Scientist: The target is 50S ribosomal protein L13 from the DPANN group: MIMVIAINGEGLVLGRLASFTAKKISQENVEIIIYNAKKIVVSGQKKDILRRYQQRRKKGDPIRGPFFPRTSVGIVRRAVRGMLGHTSPKGKARFKLLKVYEREDYGDAKDIIKVEVKTAKALEKSKYMTIGKLSQELGY

The starting design is a 75-residue minibinder: MDDIVVLLRILAEDVLEHSERVRGDPELRAVAEESLRLIYSDEPVDLERASELFRRGLRLSREFRERERERRRRQ

Predicted complex (target, then binder):
């Protein structure tokens, strides 16, 4: 029986959440759903992570922004993927156990256990930004 | 792992996964390679250096995309 765990990403620090998630999948072979992906945070001041810039937008371009995910879901998935060893067949199978949603919930499925990941909670005195904001700043 | 290190790894891996496209951009490749050397060294990661590499990598990635966009417009 494979357990399904749901984690509310709001206010959780990306690296700690990704580490917890990868460990759970690798050790326990559980399916993990992370929701509220836009509200996951990264520690650090905005200035230290990004430069302010103004840039005239060009019309849409079929070449995707090539070297960093532009969506909150993509950023979270890539953070976990890097901790699973996804180049191996085992790592690829483990990565399939991860689902990430921007939605504020994941629905009302009965067989899903909500888990609070206290060790990933952002400390009140830390400076941080949401990955939704990060994604927005990187988008075209 | 500190968040800036996670973000830097994501960028560096993405650049190197597109190695054919970035073969003509040695500066972007160099940033990605230096980033992975920093992340996977036996020493504690210098977080200021990681932040600098991340910001530079993002800028170079955008400039690469702008050059690709201009090249396509001429065709």
């Amino acid at each position: 029986m494979i357990m399904v765990i749901a984690i509310n990403g709001e206010g959780l620090v990306l690296g700690r959440l990704a580490s917890f998630t990868a460990k759970k999948i690798s050790q326990e072979n559980v399916e993990i759903i992370i929701y509220n992906a836009k509200k996951i945070v990264v520690s650090g001041q905005k200035k230290d992570i990004l430069r302010r810039y103004q840039q005239r937008r060009k019309k849409g371009d079929p070449i995707r922004g090539p070297f960093f995910p532009r969506t909150s879901v993509g950023i979270v998935r890539r953070a976990v993927r890097g901790m699973l060893g996804h180049t191996s067949p085992k790592g690829k199978a483990r990565f399939k156990l991860l689902k990430v949603y921007e939605r504020e919930d994941y629905g009302d499925a009965k067989d899903i256990i909500k888990v609070e990941v206290k060790t990933a909670k952002a400390l009140e005195k830390s400076k941080y930004m949401t990955i939704g904001k990060l994604s927005q700043e990187l988008g075209y | 792992m500190d968040d800036i290190v996670v973000l830097l790894r994501i960028l560096a891996e993405d650049v190197l996964e597109h190695s054919e496209r970035v073969r003509g951009d040695p500066e972007l490749r160099a940033v990605a390679e230096e980033s992975l050397r920093l992340i996977y060294s036996d020493e504690p990661v210098d977080l200021e250096r990681a932040s600098e590499l991340f910001r530079r990598g993002l800028r170079l990635s955008r400039e690469f995309r702008e050059r690709e966009r201009e090249r396509r417009r001429r065709q």

Where does it sit?

Colleague: Its first and third helices lie against a largely hydrophobic target surface that includes Ile49, Phe67, Phe68 and Leu138, with Arg78 and Arg81 alongside. All structures and effects on binding here are computed from modelled complexes, not measured.

Scientist: What do S61M and R62H do together?

Colleague: They are predicted to be neutral. In the binder's third helix, Met61 keeps serine's contact with target Phe67 and adds Pro66, while His62, like the arginine, only grazes the target. Binder Val15 and His18 lose contact with Phe67, perhaps offsetting the gain. Neither mutation is kept.

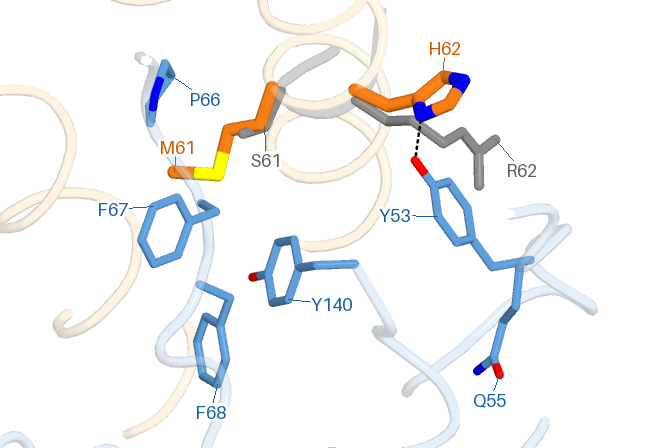
S61M and R62H near target Tyr53, Pro66 and Phe67, with old side chains gray, new ones orange and target residues blue. Each close-up shows one of several predicted models, with close polar atoms joined by dashes; only those that persist from model to model count as bonds in the text.

Scientist: How about D3Y with E17D?

Colleague: That pair is predicted to be strongly deleterious. In the first helix, Asp3 hydrogen-bonds to target Ser43 and the backbone of Gly15, while Glu17 forms a salt bridge with target Arg81. The mutant has no reliable placement. Tyrosine may crowd the polar site, or the shorter aspartate may fall short of the arginine.

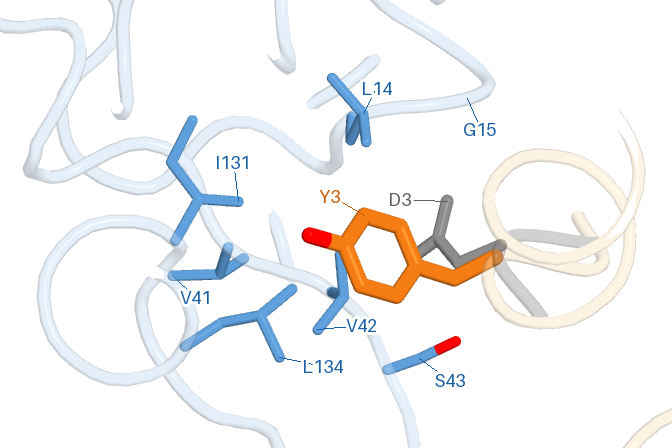
D3Y, overlaid on the earlier pose, near target Gly15, Val42 and Ser43.

Scientist: And F54W alone?

Colleague: It is predicted to be deleterious. Phe54, in the binder's third helix, rests against target Ile49 and Phe68. The larger ring may be hard to accommodate in this design, but the modelled complex is too uncertain to show why.

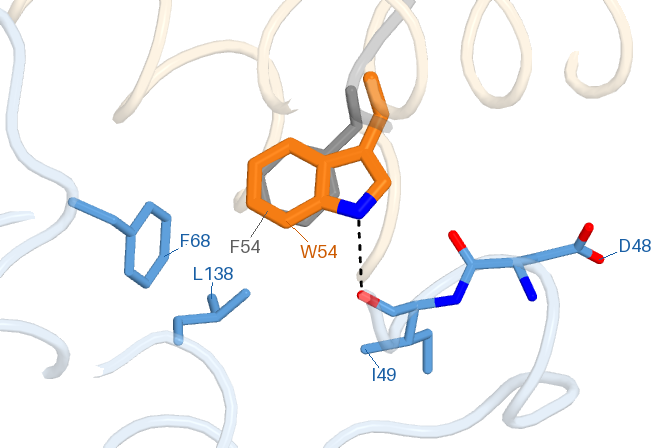
F54W beside target Ile49, Phe68 and Leu138.

Scientist: What happens with D14G and H18G?

Colleague: The prediction is deleterious. Binder Asp14 and His18 both touch target Phe67, and the aspartate also bonds to the target's Phe68 backbone and Arg78. No dependable pose emerges. Glycines remove both side chains and may loosen the end of the first helix.

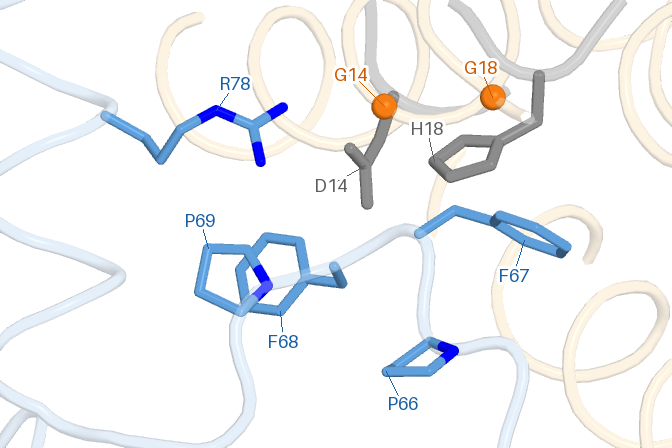
D14G and H18G near target Phe67, Phe68 and Arg78.

Scientist: What about I10M with R65F?

Colleague: Together they are predicted to be strongly deleterious. Binder Ile10 nestles among target Phe68, Pro69, Arg78 and Ala79, while binder Arg65 lies against target Gly65. Flexible methionine may fill the hollow less well, but with two mutations and no trustworthy structure, the cause stays open.

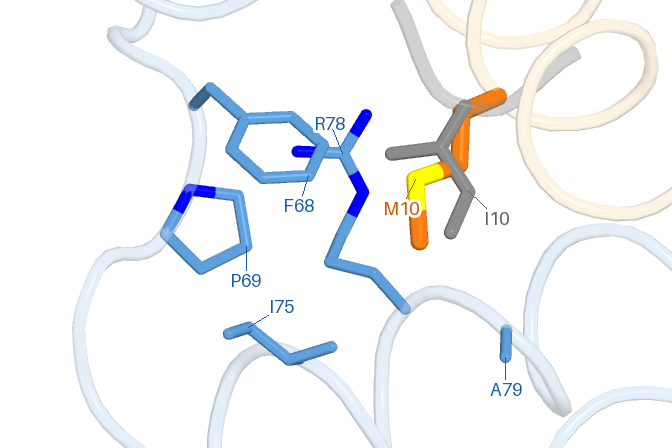
I10M among target Phe68, Pro69, Arg78 and Ala79.

Scientist: And E13D with R65I?

Colleague: This design is predicted to be deleterious. Glu13, in the first helix, only brushes target Arg81 and Gly82, and the other mutation replaces the arginine against target Gly65. The mutant cannot be placed with confidence, and those light contacts explain little.

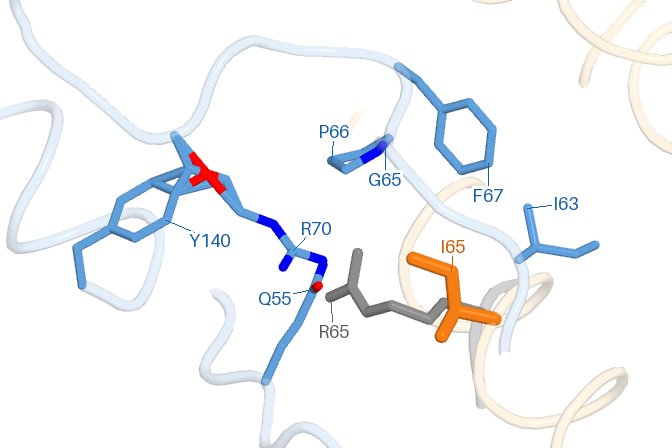
R65I near target Ile63, Gly65 and Pro66.

Scientist: What do D3H and R72L give?

Colleague: A strongly deleterious effect is predicted, with no settled pose. Binder Arg72 has no lasting target contact, so suspicion falls on losing Asp3, whose small carboxylate suits hydrogen bonding to the target backbone.

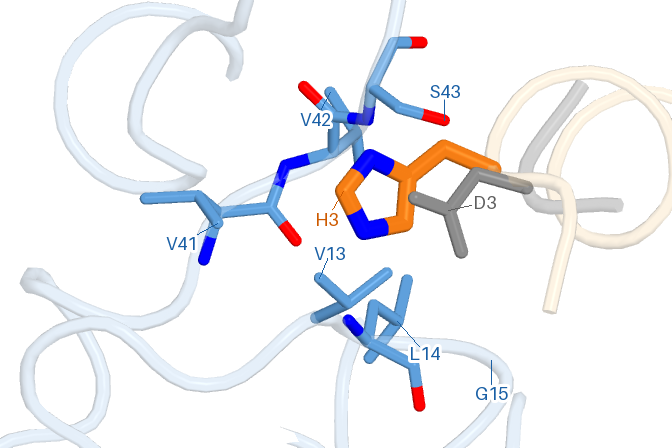
D3H, overlaid on the earlier pose, near target Gly15, Val42 and Ser43.

Scientist: What does R65I do by itself?

Colleague: It is predicted to be beneficial, making this the best design so far. Binder Ile65 only skims target Arg64 and Gly65, so its own contacts hardly explain the gain, but binder Glu13 now forms a salt bridge with target Arg81. This implicates E13D in the earlier pair, perhaps because aspartate is too short for that bridge.

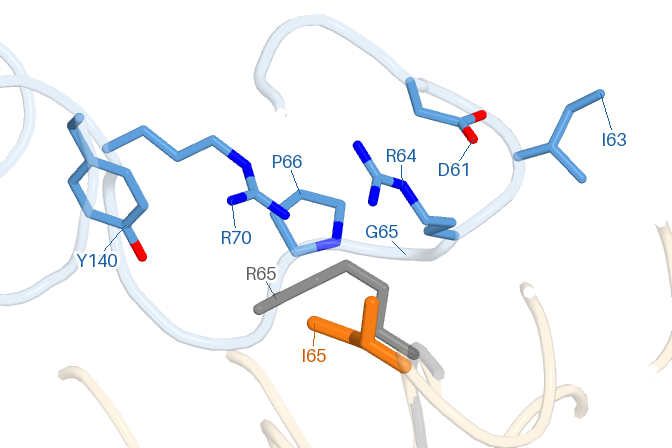
R65I near target Arg64 and Gly65.

Scientist: With Ile65 in place, what about D14S and V22I?

Colleague: The pair is predicted to be beneficial. Binder Ser14 gives up aspartate's bonds to target Arg78 and Phe68 and hydrogen-bonds to the backbone of target Phe67. Ile22, in the binder's loop, touches Phe67 as valine does, and binder Leu11 joins them. A closer fit around that ring may be the reason, though neither mutation can be credited alone. Both are carried forward.

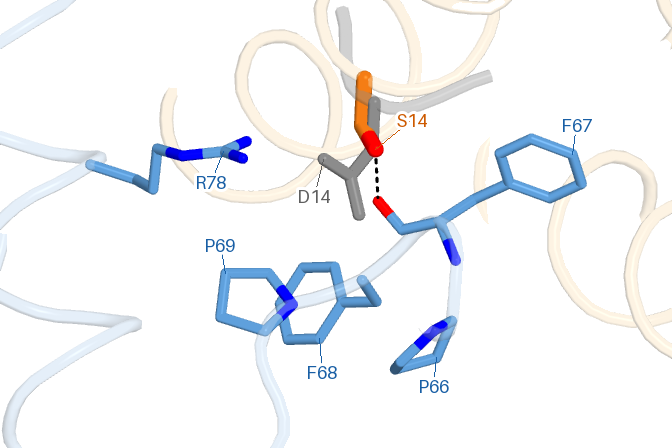
D14S beside target Phe67, Phe68 and Arg78.

Scientist: And adding S61I?

Colleague: That is predicted to be strongly deleterious. Ile61 still touches target Phe67, but binder Leu11 and Leu28 lose that ring, and binder Leu7 loses target Phe68. Since methionine is tolerated in the earlier pair, isoleucine's branching near the backbone may matter more than its size.

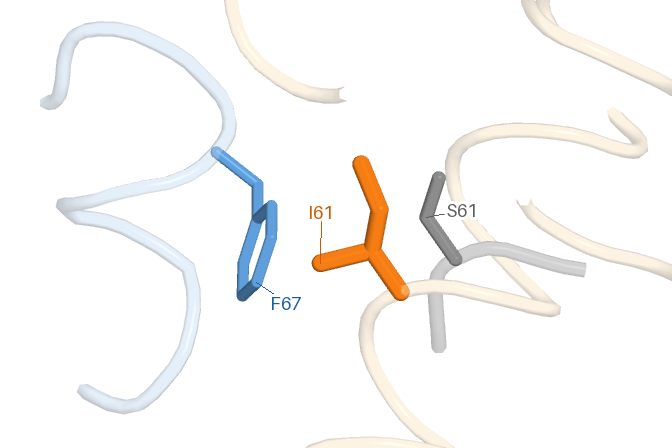
S61I beside target Phe67.

Scientist: How do E13D and F54K fare?

Colleague: They are predicted to be strongly deleterious, leaving the pose unresolved. One shortens the binder side chain that reaches target Arg81, and the other puts a charge where phenylalanine meets the target's hydrophobic Ile49 and Phe68. Either could be costly.

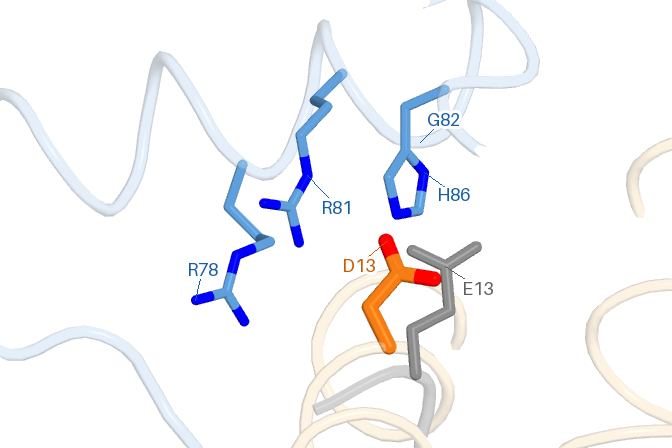
E13D near target Arg78, Arg81 and Gly82.

Scientist: What does F54W do in the best design so far?

Colleague: Here it is predicted to be neutral, and it is not kept. Trp54 retains the contacts with target Ile49 and Phe68, reaches Leu138 and hydrogen-bonds to the Ile49 backbone, which phenylalanine's ring cannot do. Its effect seems to depend on the rest of the binder.

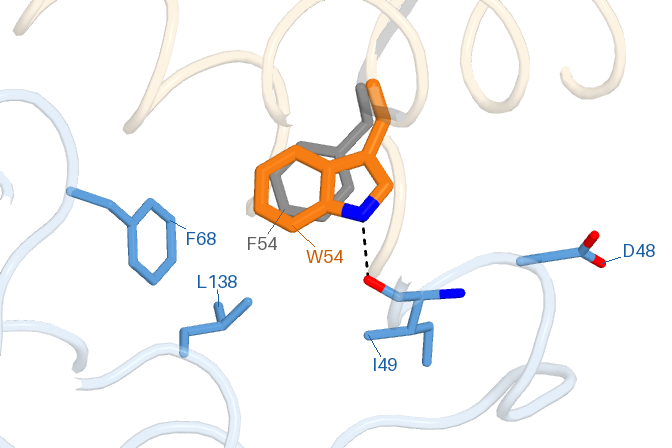
F54W with target Asp48, Ile49, Phe68 and Leu138.

Scientist: What about I10S with R21K?

Colleague: The predicted effect is strongly deleterious, and no credible complex results. Small, polar serine probably cannot fill Ile10's place by target Phe68 and Pro69. However, Arg21 in the binder's loop hydrogen-bonds to the backbone of target Arg64, so replacing it may also count.

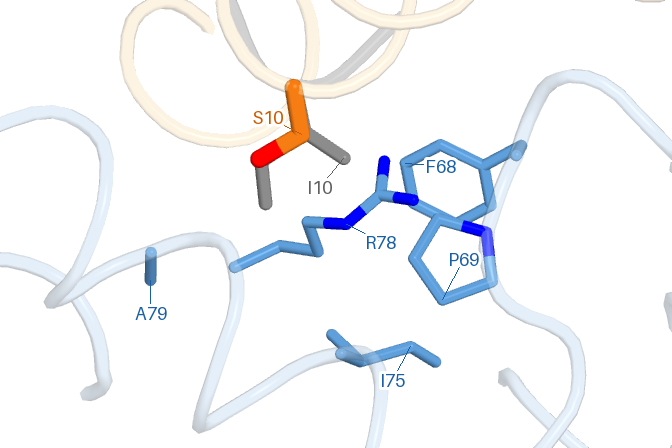
I10S among target Phe68, Pro69, Arg78 and Ala79.

Scientist: And M1Q with L7F?

Colleague: Those are predicted to be strongly deleterious too. Binder Met1 touches target Met83, and binder Leu7 fits against target Phe68 and Leu134. The mutant's placement is uncertain, but a rigid ring could crowd the leucine's site, and glutamine is less hydrophobic than methionine.

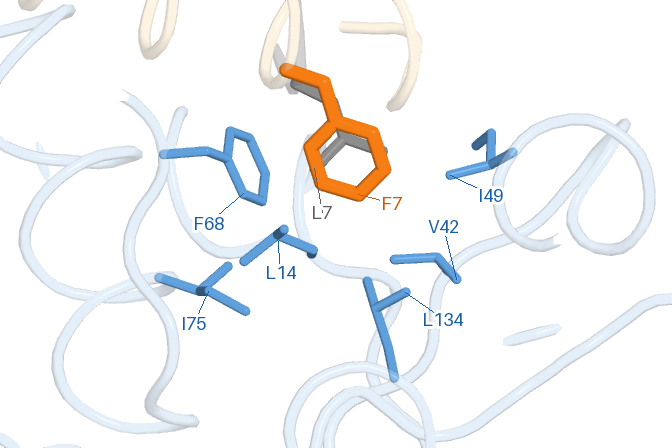
L7F near target Ile49, Phe68 and Leu134.

Scientist: What comes of R9A and E66D?

Colleague: This combination is predicted to be strongly deleterious, without a reliable pose. Binder Arg9 lies against target Gly82, whereas binder Glu66 has no persistent partner on the target. Losing the long arginine is the likelier cause, although aspartate could also weaken the third helix.

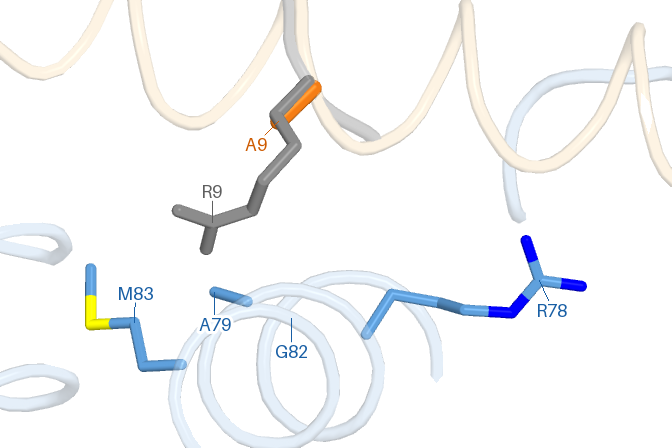
R9A near target Ala79, Gly82 and Met83.

Scientist: And the charge reversal R69E?

Colleague: It is predicted to be neutral. Binder Arg69 touches target Asp61. Glutamate brings a like charge near that residue but gains contact with target Ile63, while binder Glu13 loses its salt bridge. Charge at position 69 seems to matter little, and arginine stays.

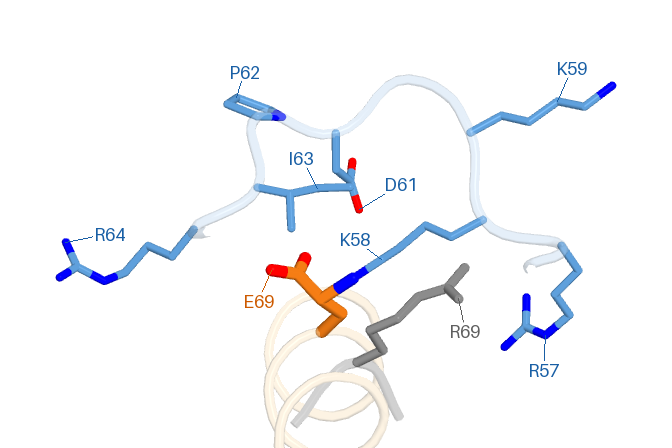
R69E near target Asp61 and Ile63.

Scientist: How about S14L with F54M?

Colleague: They are predicted to be strongly deleterious. Binder Leu14 touches target Phe67, Phe68, Pro69 and Arg78 but lacks serine's hydrogen bond. Binder Met54 keeps target Phe68 and loses Ile49. Elsewhere, binder Asp3 loses a hydrogen bond and Glu13 its salt bridge. The extra packing apparently cannot repay these losses.

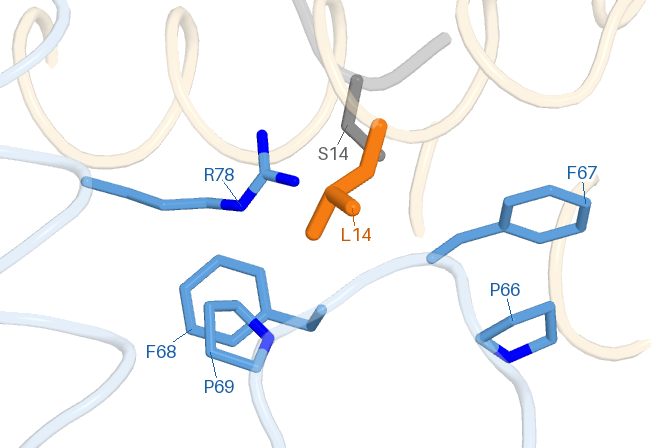
S14L among target Phe67, Phe68, Pro69 and Arg78.

Scientist: What does L7D do?

Colleague: On its own it is predicted to be strongly deleterious. No convincing pose remains, probably because a carboxylate is costly to bury where leucine meets target Phe68 and Leu134.

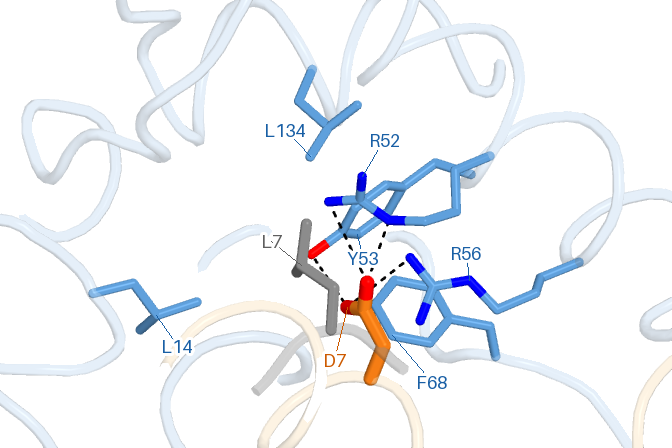
L7D near target Leu14, Phe68 and Leu134.

Scientist: And Y40E together with F54W?

Colleague: This pair is predicted to be beneficial, and both are kept. Trp54 again adds target Leu138 and the bond to the Ile49 backbone. Binder Val6, Leu7 and Ser51 gain contacts with target Leu14, Ile49 and Asp48, respectively. In the second helix, Tyr40 grazes target Gly82, while Glu40 makes no consistent contact. Since F54W alone is neutral in this background, Y40E appears to tip the balance, though its contacts don't show how.

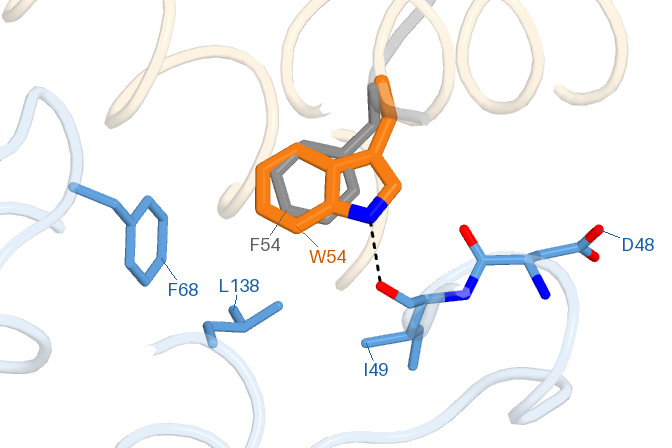
F54W near target Asp48, Ile49, Phe68 and Leu138.

Scientist: Which design is best overall?

Colleague: That one, carrying D14S, V22I, Y40E, F54W and R65I. Together they are predicted to be strongly beneficial relative to the start, with a confidently modelled interface.

Its sequence is: MDDIVVLLRILAESVLEHSERIRGDPELRAVAEESLRLIESDEPVDLERASELWRRGLRLSREFIERERERRRRQ

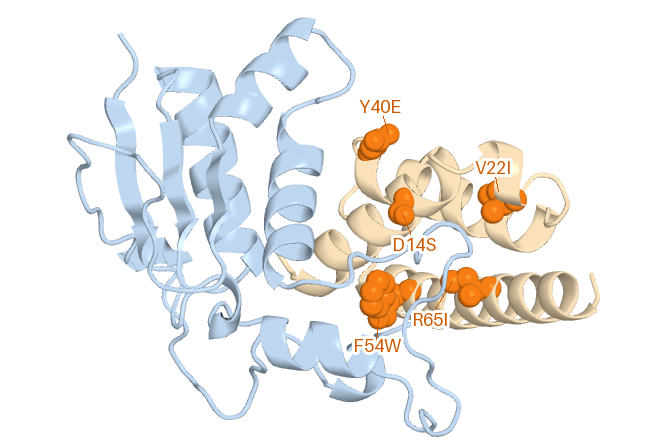
The final complex, with the target pale blue, the binder pale orange and side chains that differ from the start as orange spheres.

Scientist: So what does this target want from a binder?

Colleague: The predictions favor hydrophobic cover around target Phe67, here from binder Leu11, Val15, Ile22, Leu28, Phe64 and Ile65. They favor aliphatic side chains at binder positions 7 and 10, and an aromatic at 54 against target Ile49 and Phe68, with tryptophan doing best alongside binder Glu40. The preferred polar residues on the binder are Asp3 and Ser14 for bonding to the target backbone, glutamates at 13 and 17 to reach target Arg81, and probably Arg9.

They argue most directly against aspartate at binder position 7 and isoleucine at 61. Paired mutations also suggest avoiding rings at 3 and 7, serine or methionine at 10, shorter acids at 13 and 17, glycine or leucine at 14, and lysine or methionine at 54.